# Mutating a minibinder against a Flavobacterium MobB domain

A loop tryptophan, with lysines and arginines nearby, is the landmark of this site on a Flavobacterium protein containing a molybdopterin-guanine dinucleotide biosynthesis protein B (MobB) domain.

Target sequence: MKYIIVKGAKSAGKSETINEVCRRLKPESISKVYFTEAGKIHLQKLFSTSDLSDGTYIITVRKKNILLVSGAPTQQRLSITTILESVNNLNMSPDFAIIAMRGLEKLKNFSTAKELERFGKCIYETKIWRIPSHKYNLTEEWNKRISYLTAITLHNIT

Starting 92-residue minibinder: QNFDNLTPEEIKAKIKELEKIRKEYVKELRKAVKETNDESVVSKLYRELSDSFKALSPGEAFEEVEDDFEDEMDALFDEFFKKVDAAEAANQ

A model of the two together, with the target as the first chain:
Amino acid sequence: MKYIIVKGAKSAGKSETINEVCRRLKPESISKVYFTEAGKIHLQKLFSTSDLSDGTYIITVRKKNILLVSGAPTQQRLSITTILESVNNLNMSPDFAIIAMRGLEKLKNFSTAKELERFGKCIYETKIWRIPSHKYNLTEEWNKRISYLTAITLHNIT
Amino acid sequence: QNFDNLTPEEIKAKIKELEKIRKEYVKELRKAVKETNDESVVSKLYRELSDSFKALSPGEAFEEVEDDFEDEMDALFDEFFKKVDAAEAANQ
């Protein structure tokens, strides 16, 4: 599995960035991944990209499965190992992933970047900072960020 | 200038220094947030202080203090937008 890491502070726009990349990819399907207290997972199909939030999603683009972890593992309180092992156990092994994370993970037993090394290869890692604009999503800086991440993703699934 | 060979003690001392600078920069942005409704002024100050803090905190050893800085600055920026939105609504 090839993957991208999007690092940033709480309000840097990690989930907004990953969710907009999802919209630009125009996925054939979107499923939200839910984790129960018993460690079981459930998939809920989404019919609109407007329902994307700070979660974990499996999307299909050009017959490839992409894992989106738009809420950082520390924010979701789910290790990336737990997420990937659970998805793999459902025979939905992702071909590509885009994972949000904090720059330093304060919560005990989280080491997202190191954990990911067991599942694949990091092809791009970027730290994002908040775009200090009320209409951040209308800025050239935003458009360049989203276009670049979308292009890397498409290149690596085709 | 070169942070690759810092001892654990030097890292701790640098983190303490950065915590002081963080408090000073947050106070500076808070003052601007209170004094103006001009987004261009507040946005420019945000970028200047953030760029300065990045330059003072290079490397993985300082990522936590950098994230703490960003969290505080971003909260002030959210406060600014709430103030500007409230002022606009009152002007309707």
């Amino acid at each position: 599995m090839k993957y991208i890491i999007v690092k940033g502070a709480k309000s840097a726009g990690k989930s907004e960035t990953i969710n907009e990349v999802c919209r630009r990819l125009k996925p054939e399907s979107i499923s939200k991944v839910y984790f129960t207290e018993a460690g079981k997972i459930h998939l809920q199909k989404l019919f609109s990209t407007s329902d994307l939030s700070d979660g974990t999603y499996i999307i299909t683009v050009r017959k490839k499965n992409i894992l989106l972890v738009s809420g950082a593992p520390t924010q979701q309180r789910l290790s990336i190992t737990t997420i990937l092992e659970s998805v793999n156990n459902l025979n939905m092994s992702p071909d590509f992933a885009i994972i949000a994370m904090r720059g330093l993970e304060k919560l005990k037993n989280f080491s997202t970047a190191k954990e990911l090394e067991r599942f694949g290869k990091c092809i791009y890692e970027t730290k994002i900072w908040r775009i200090p604009s009320h209409k951040y999503n209308l800025t050239e800086e935003w458009n360049k960020r989203i276009s670049y991440l979308t292009a890397i993703t498409l290149h690596n699934i085709t | 200038q070169n942070f690759d060979n810092l001892t654990p003690e030097e890292i701790k001392a640098k983190i303490k220094e950065l915590e002081k600078i963080r408090k000073e920069y947050v106070k500076e942005l808070r003052k601007a947030v209170k004094e103006t409704n001009d987004e261009s002024v507040v946005s420019k100050l945000y970028r200047e202080l953030s760029d300065s803090f990045k330059a003072l905190s290079p490397g993985e050893a300082f990522e936590e203090v950098e994230d703490d800085f960003e969290d505080e600055m971003d909260a002030l920026f959210d406060e600014f937008f709430k103030k500007v939105d409230a002022a606009e609504a009152a002007n309707q």

Binder helices 2 and 3 meet that tryptophan, target W129, and the surrounding loops. Each round mutates the incumbent, meaning the best design so far, and all mutations are in the binder. Every structure and outcome here is a model's prediction, untested by experiment.

## Round 1: Y46R/D68S/F81G

For Y46R/D68S/F81G, predicted affinity declines sharply. In the incumbent, Y46 rests on target P132, D68 pairs with target K106, and F81 covers target S133 and H134. The variant cannot be placed reliably on the target. Removing two rings and a salt bridge may be too much, and glycine could also weaken helix 3.

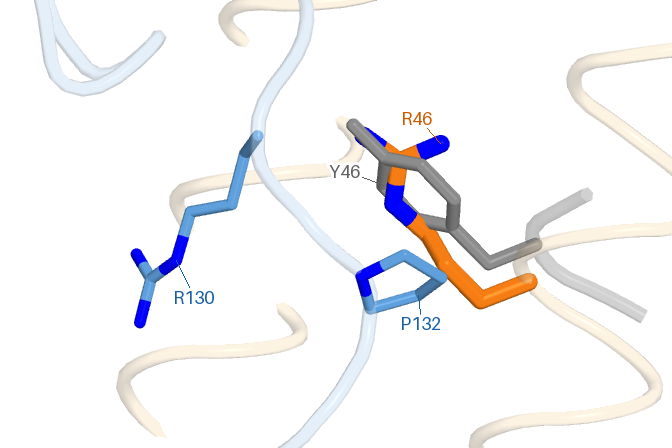
Y46R beside target R130 and P132, with the old side chain gray, the new one orange and target residues blue. Only one of the repeated predictions is pictured each time, with dashes for its possible hydrogen bonds; the discussion ignores those that don't recur across predictions.

## Round 2: D71L/D74W

The binder with D71L/D74W is predicted to underperform the incumbent. On helix 3, D71 bonds to the target's K10 backbone and pairs with its R102, whereas leucine only touches target S11. W74 keeps contact with target R130 but loses the hydrogen bond. The binder shifts, perhaps to fit the added bulk, gaining some contacts but breaking helix 2's bonds to target P132 and H134.

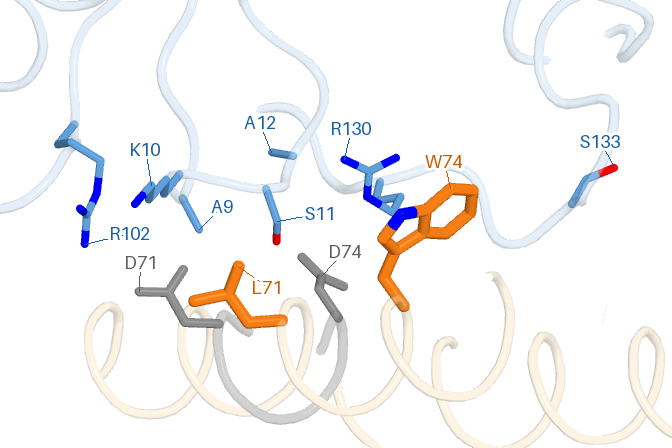
D71L and D74W near target K10, S11, R102 and R130.

## Round 3: M73L/F77Y

M73L/F77Y behaves in the model as a severely compromised binder. On helix 3, M73 has no lasting target contact, while F77 lies against target R130 and P132. No dependable binding arrangement emerges, so the contacts cannot say which mutation is responsible. The starting design stays.

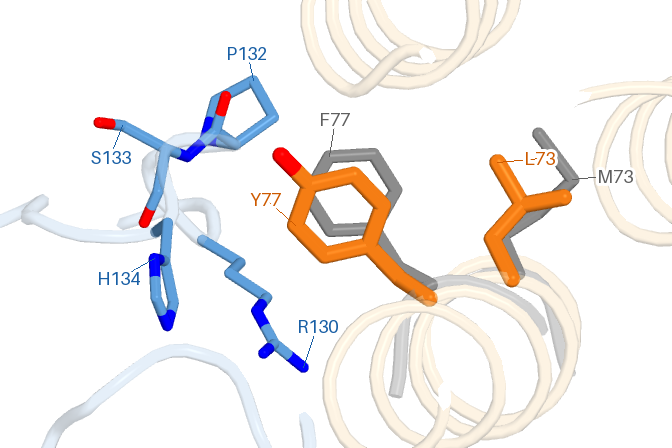
M73L and F77Y with target R130, P132, S133 and H134.

## Round 4: T7S/D67E

The predicted verdict on T7S/D67E is stabilizing for binding. Binder loop position 7 makes no steady target contact either way. On helix 3, E67 keeps aspartate's salt bridge to target R102, adds packing against A9 and R102, and bonds to the target backbone at G103 and L104. The extra methylene probably supplies the reach. Both mutations carry forward.

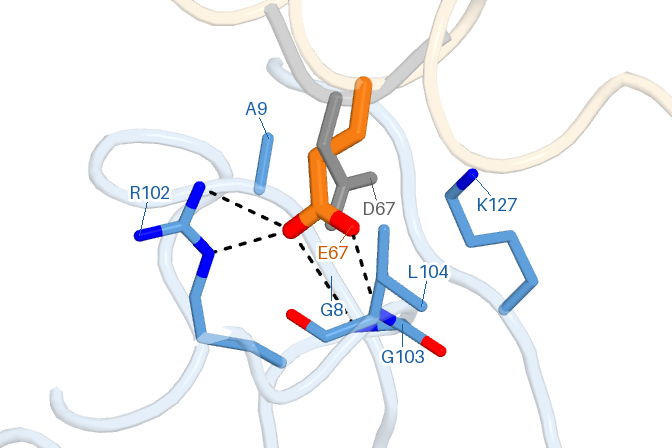
D67E beside target A9, R102, G103 and L104.

## Round 5: R47K/E70Q

Computed against the incumbent, R47K/E70Q is negative for binding. On helix 2, K47 loses arginine's salt bridge to target E141 and only grazes P132. On helix 3, Q70 still sits against target A9 and W129 but lacks the charge to pair with K127. Either lost bridge could explain the decline.

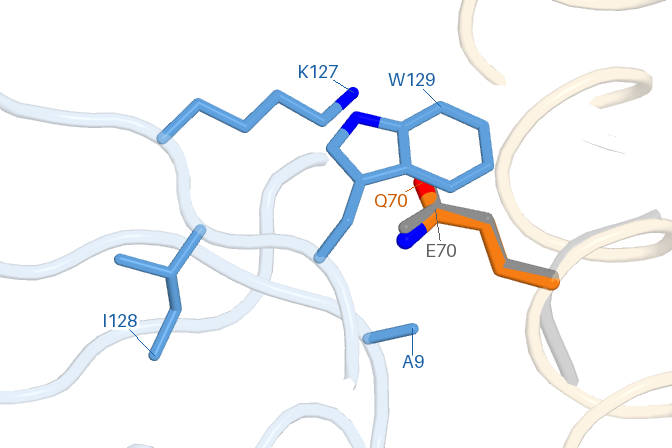
E70Q among target A9, K127 and W129.

## Round 6: Y46H/D74N

With Y46H/D74N, predicted affinity improves. H46 touches target R130 as well as P132. N74 trades a backbone hydrogen bond with target R130 for one with K10, and binder D78 gains a bond to target S11. These polar side chains seem to suit the two target loops, though neither mutation is tested alone. Both join the incumbent.

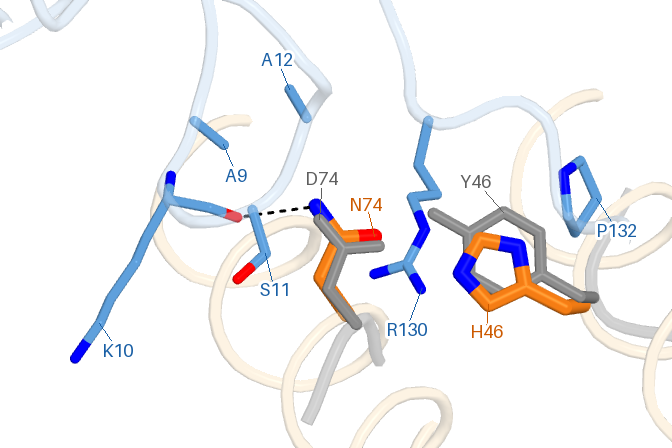
Y46H and D74N with target K10, S11, R130 and P132.

## Round 7: K54R/E67D/F81L

The K54R/E67D/F81L binder roughly matches the incumbent in the model. On helix 2, R54 leans on target W129 as lysine does. D67 retains only the bridge to target R102, L81 touches target H134 but no longer S133, and binder F77 leaves target R130. The thinner contacts do not explain the tie, and the incumbent stays.

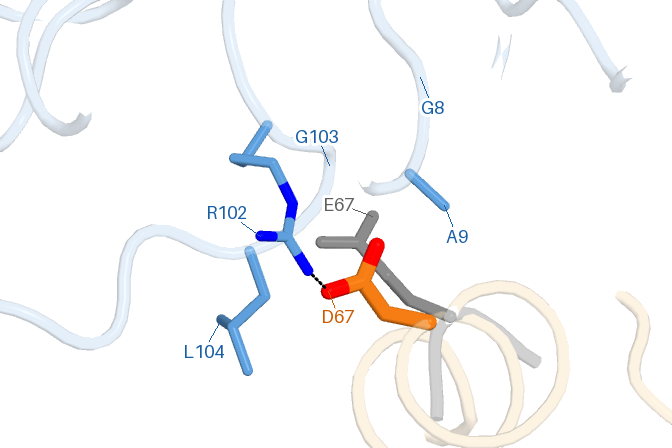
E67D beside target R102, G103 and L104.

## Round 8: S43N/E67L/D71E

S43N/E67L/D71E is modelled as a weaker binder. On helix 2, N43 preserves serine's bond to the target P132 backbone. L67 keeps some packing but none of glutamate's polar links, and E71 holds target R102 while losing the K10 backbone bond. Binder E39 also lets go of target H134. Those lost polar contacts are the likely cost.

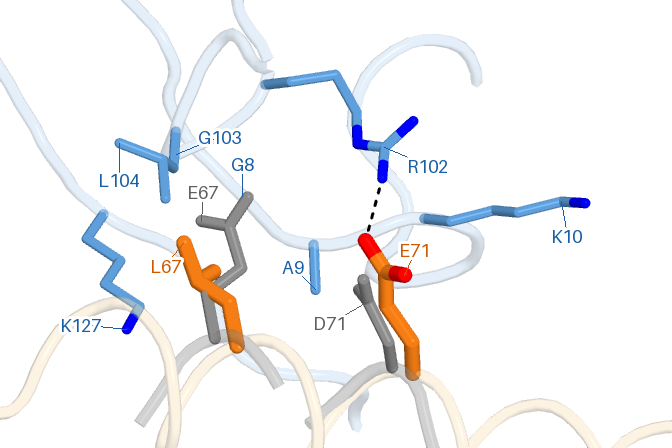
E67L and D71E near target K10, R102, G103 and L104.

## Round 9: K27A/P58A/F81L

For K27A/P58A/F81L, the computed verdict is favorable for binding. Positions 27, in helix 1, and 58, in a loop, have no persistent target contact before or after. L81 again keeps target H134 and gives up S133. The contacts offer no explanation, though the alanines might help the binder's own fold. All three mutations are kept.

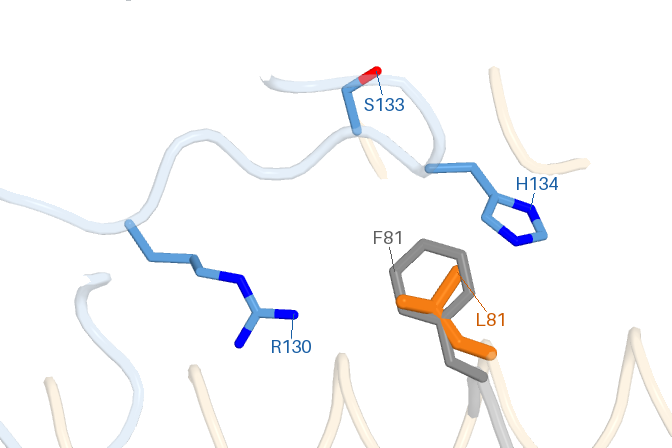
F81L beside target S133 and H134.

## Round 10: E67F/D68Y

Against the incumbent, E67F/D68Y computes as essentially flat for binding. F67 spreads over target K7, G8, A9, G103, L104 and K127, while Y68 lies on target L104 and K106. Binder positions 67, 68 and 71 lose their salt bridges, and E63 gains one to target K7. Broader packing appears to offset the lost polar contacts, but neither mutation is adopted.

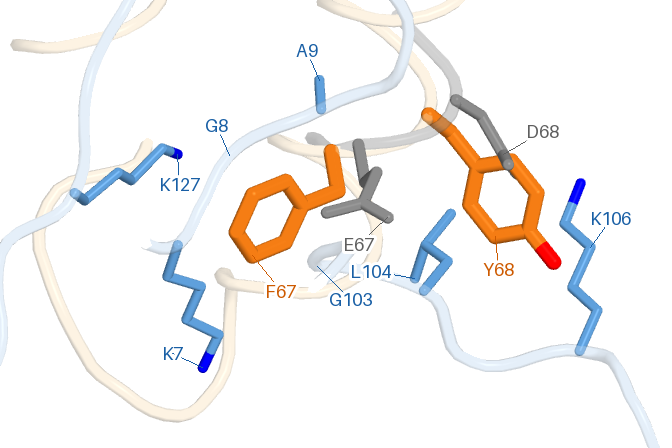
E67F and D68Y with target K7, A9, L104, K106 and K127.

## Round 11: R47I/E63Q/E67R

Expected affinity falls steeply for R47I/E63Q/E67R. I47 retains target P132 but loses the bridge to E141, and position 63 only brushes the target in either form. R67 puts a positive charge near target R102 and K106, where glutamate offers a negative one. Repulsion plausibly compounds the loss of salt bridges.

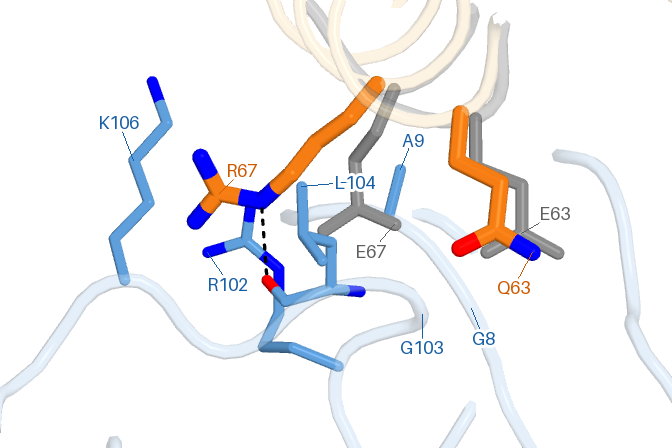
E63Q and E67R near target R102, L104 and K106.

## Round 12: E39D/F69N

The E39D/F69N binder is predicted to trail the incumbent by a wide margin. On helix 2, D39 keeps the backbone bond to target H134 but stops packing against it. On helix 3, N69 loses phenylalanine's contact with target W129, and binder E66 also slips off that ring. Reduced cover for the tryptophan is one reasonable explanation.

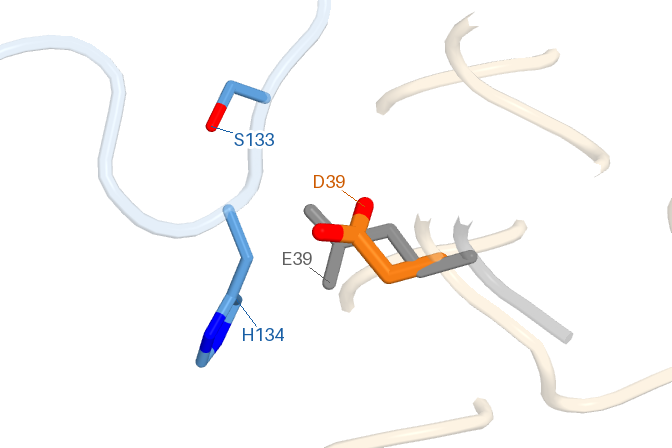
E39D beside target S133 and H134.

## Round 13: S50A/E70M/F77Y

S50A/E70M/F77Y comes out as a poorer binder in the prediction. On helix 2, A50 loses serine's contact with target W129, which binder F69 also leaves. M70 keeps that tryptophan but gives up target A9 and the K127 bridge. Y77 leaves target R130 and bonds to the P132 and S133 backbone, apparently too little to cover the losses.

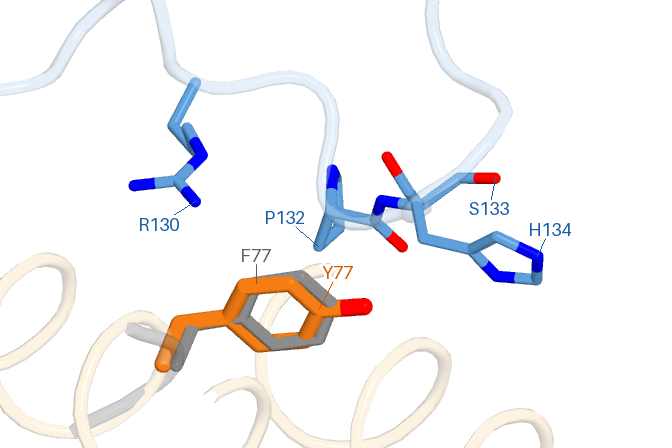
F77Y with target R130, P132 and S133.

## Round 14: S43L/E67F/D85L

The modelled verdict on S43L/E67F/D85L is strongly destabilizing for binding. L43 replaces the hydrogen bond to target P132 with packing. On helix 3, L85 loses aspartate's faint contact with target H134, and binder L81 comes off that histidine too. F67 touches the same residues as in the round 10 tie, so suspicion falls on the new leucines or the absence of D68Y.

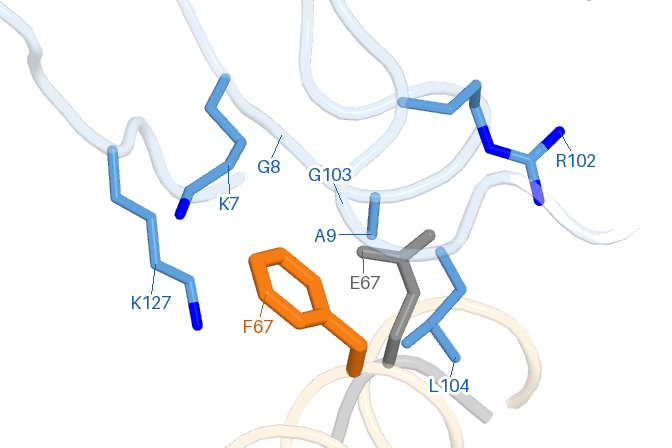
E67F among target K7, A9, G103, L104 and K127.

## Round 15: E39M/F77K

Computed against the incumbent, E39M/F77K is heavily negative for binding. Methionine cannot reproduce E39's bond to the target H134 backbone, and lysine would replace a ring with a positive charge beside target R130. Both explanations are tentative, since the variant yields no trustworthy complex.

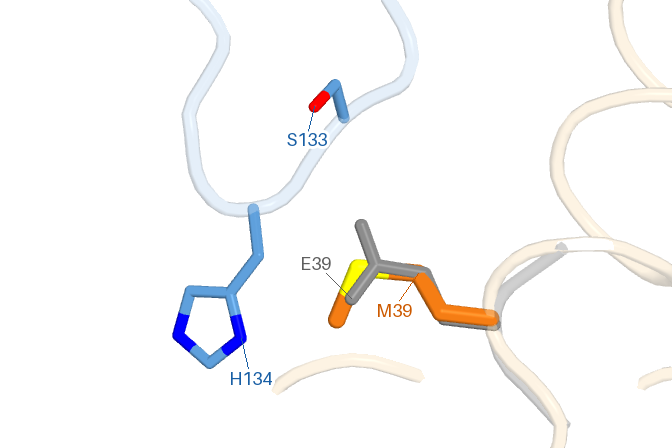
E39M near target S133 and H134, with the variant overlaid on the incumbent's pose.

## The resulting design

The best design overall carries T7S/K27A/Y46H/P58A/D67E/D74N/F81L. It is predicted to bind far better than the start, with a confidently modelled interface.

Final sequence: QNFDNLSPEEIKAKIKELEKIRKEYVAELRKAVKETNDESVVSKLHRELSDSFKALSAGEAFEEVEEDFEDEMNALFDEFLKKVDAAEAANQ

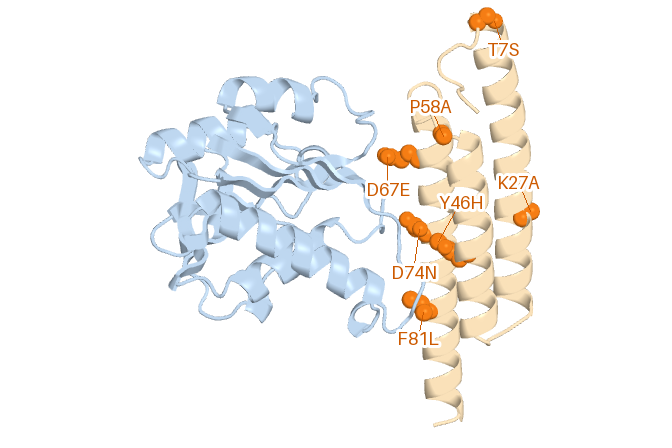
The final complex, with the target pale blue, the binder pale orange and side chains that differ from the start as orange spheres.

## What this target wants

The predictions favor an acidic helix 3: E66 and E70 facing target K127, E67 and D71 facing R102, D68 facing K106, and D78 facing R130. Glutamate at 67 also reaches the target backbone, although phenylalanine there ties when paired with Y68.

They also favor covering target W129 with binder S50, K54 and F69. Along the rest of that loop, binder H46 and F77 supply rings, L81 adds hydrophobic contact, and E39 and S43 bond to the backbone. Binder N74 bonds to the target K10 backbone, and R47 pairs with target E141.

Because the mutations come in groups, individual blame is uncertain. Still, the predictions argue against positive charge at binder positions 67 or 77, bulky hydrophobics at 43, 71 or 74, giving up the salt bridges at 47 and 70, and uncovering the target's tryptophan.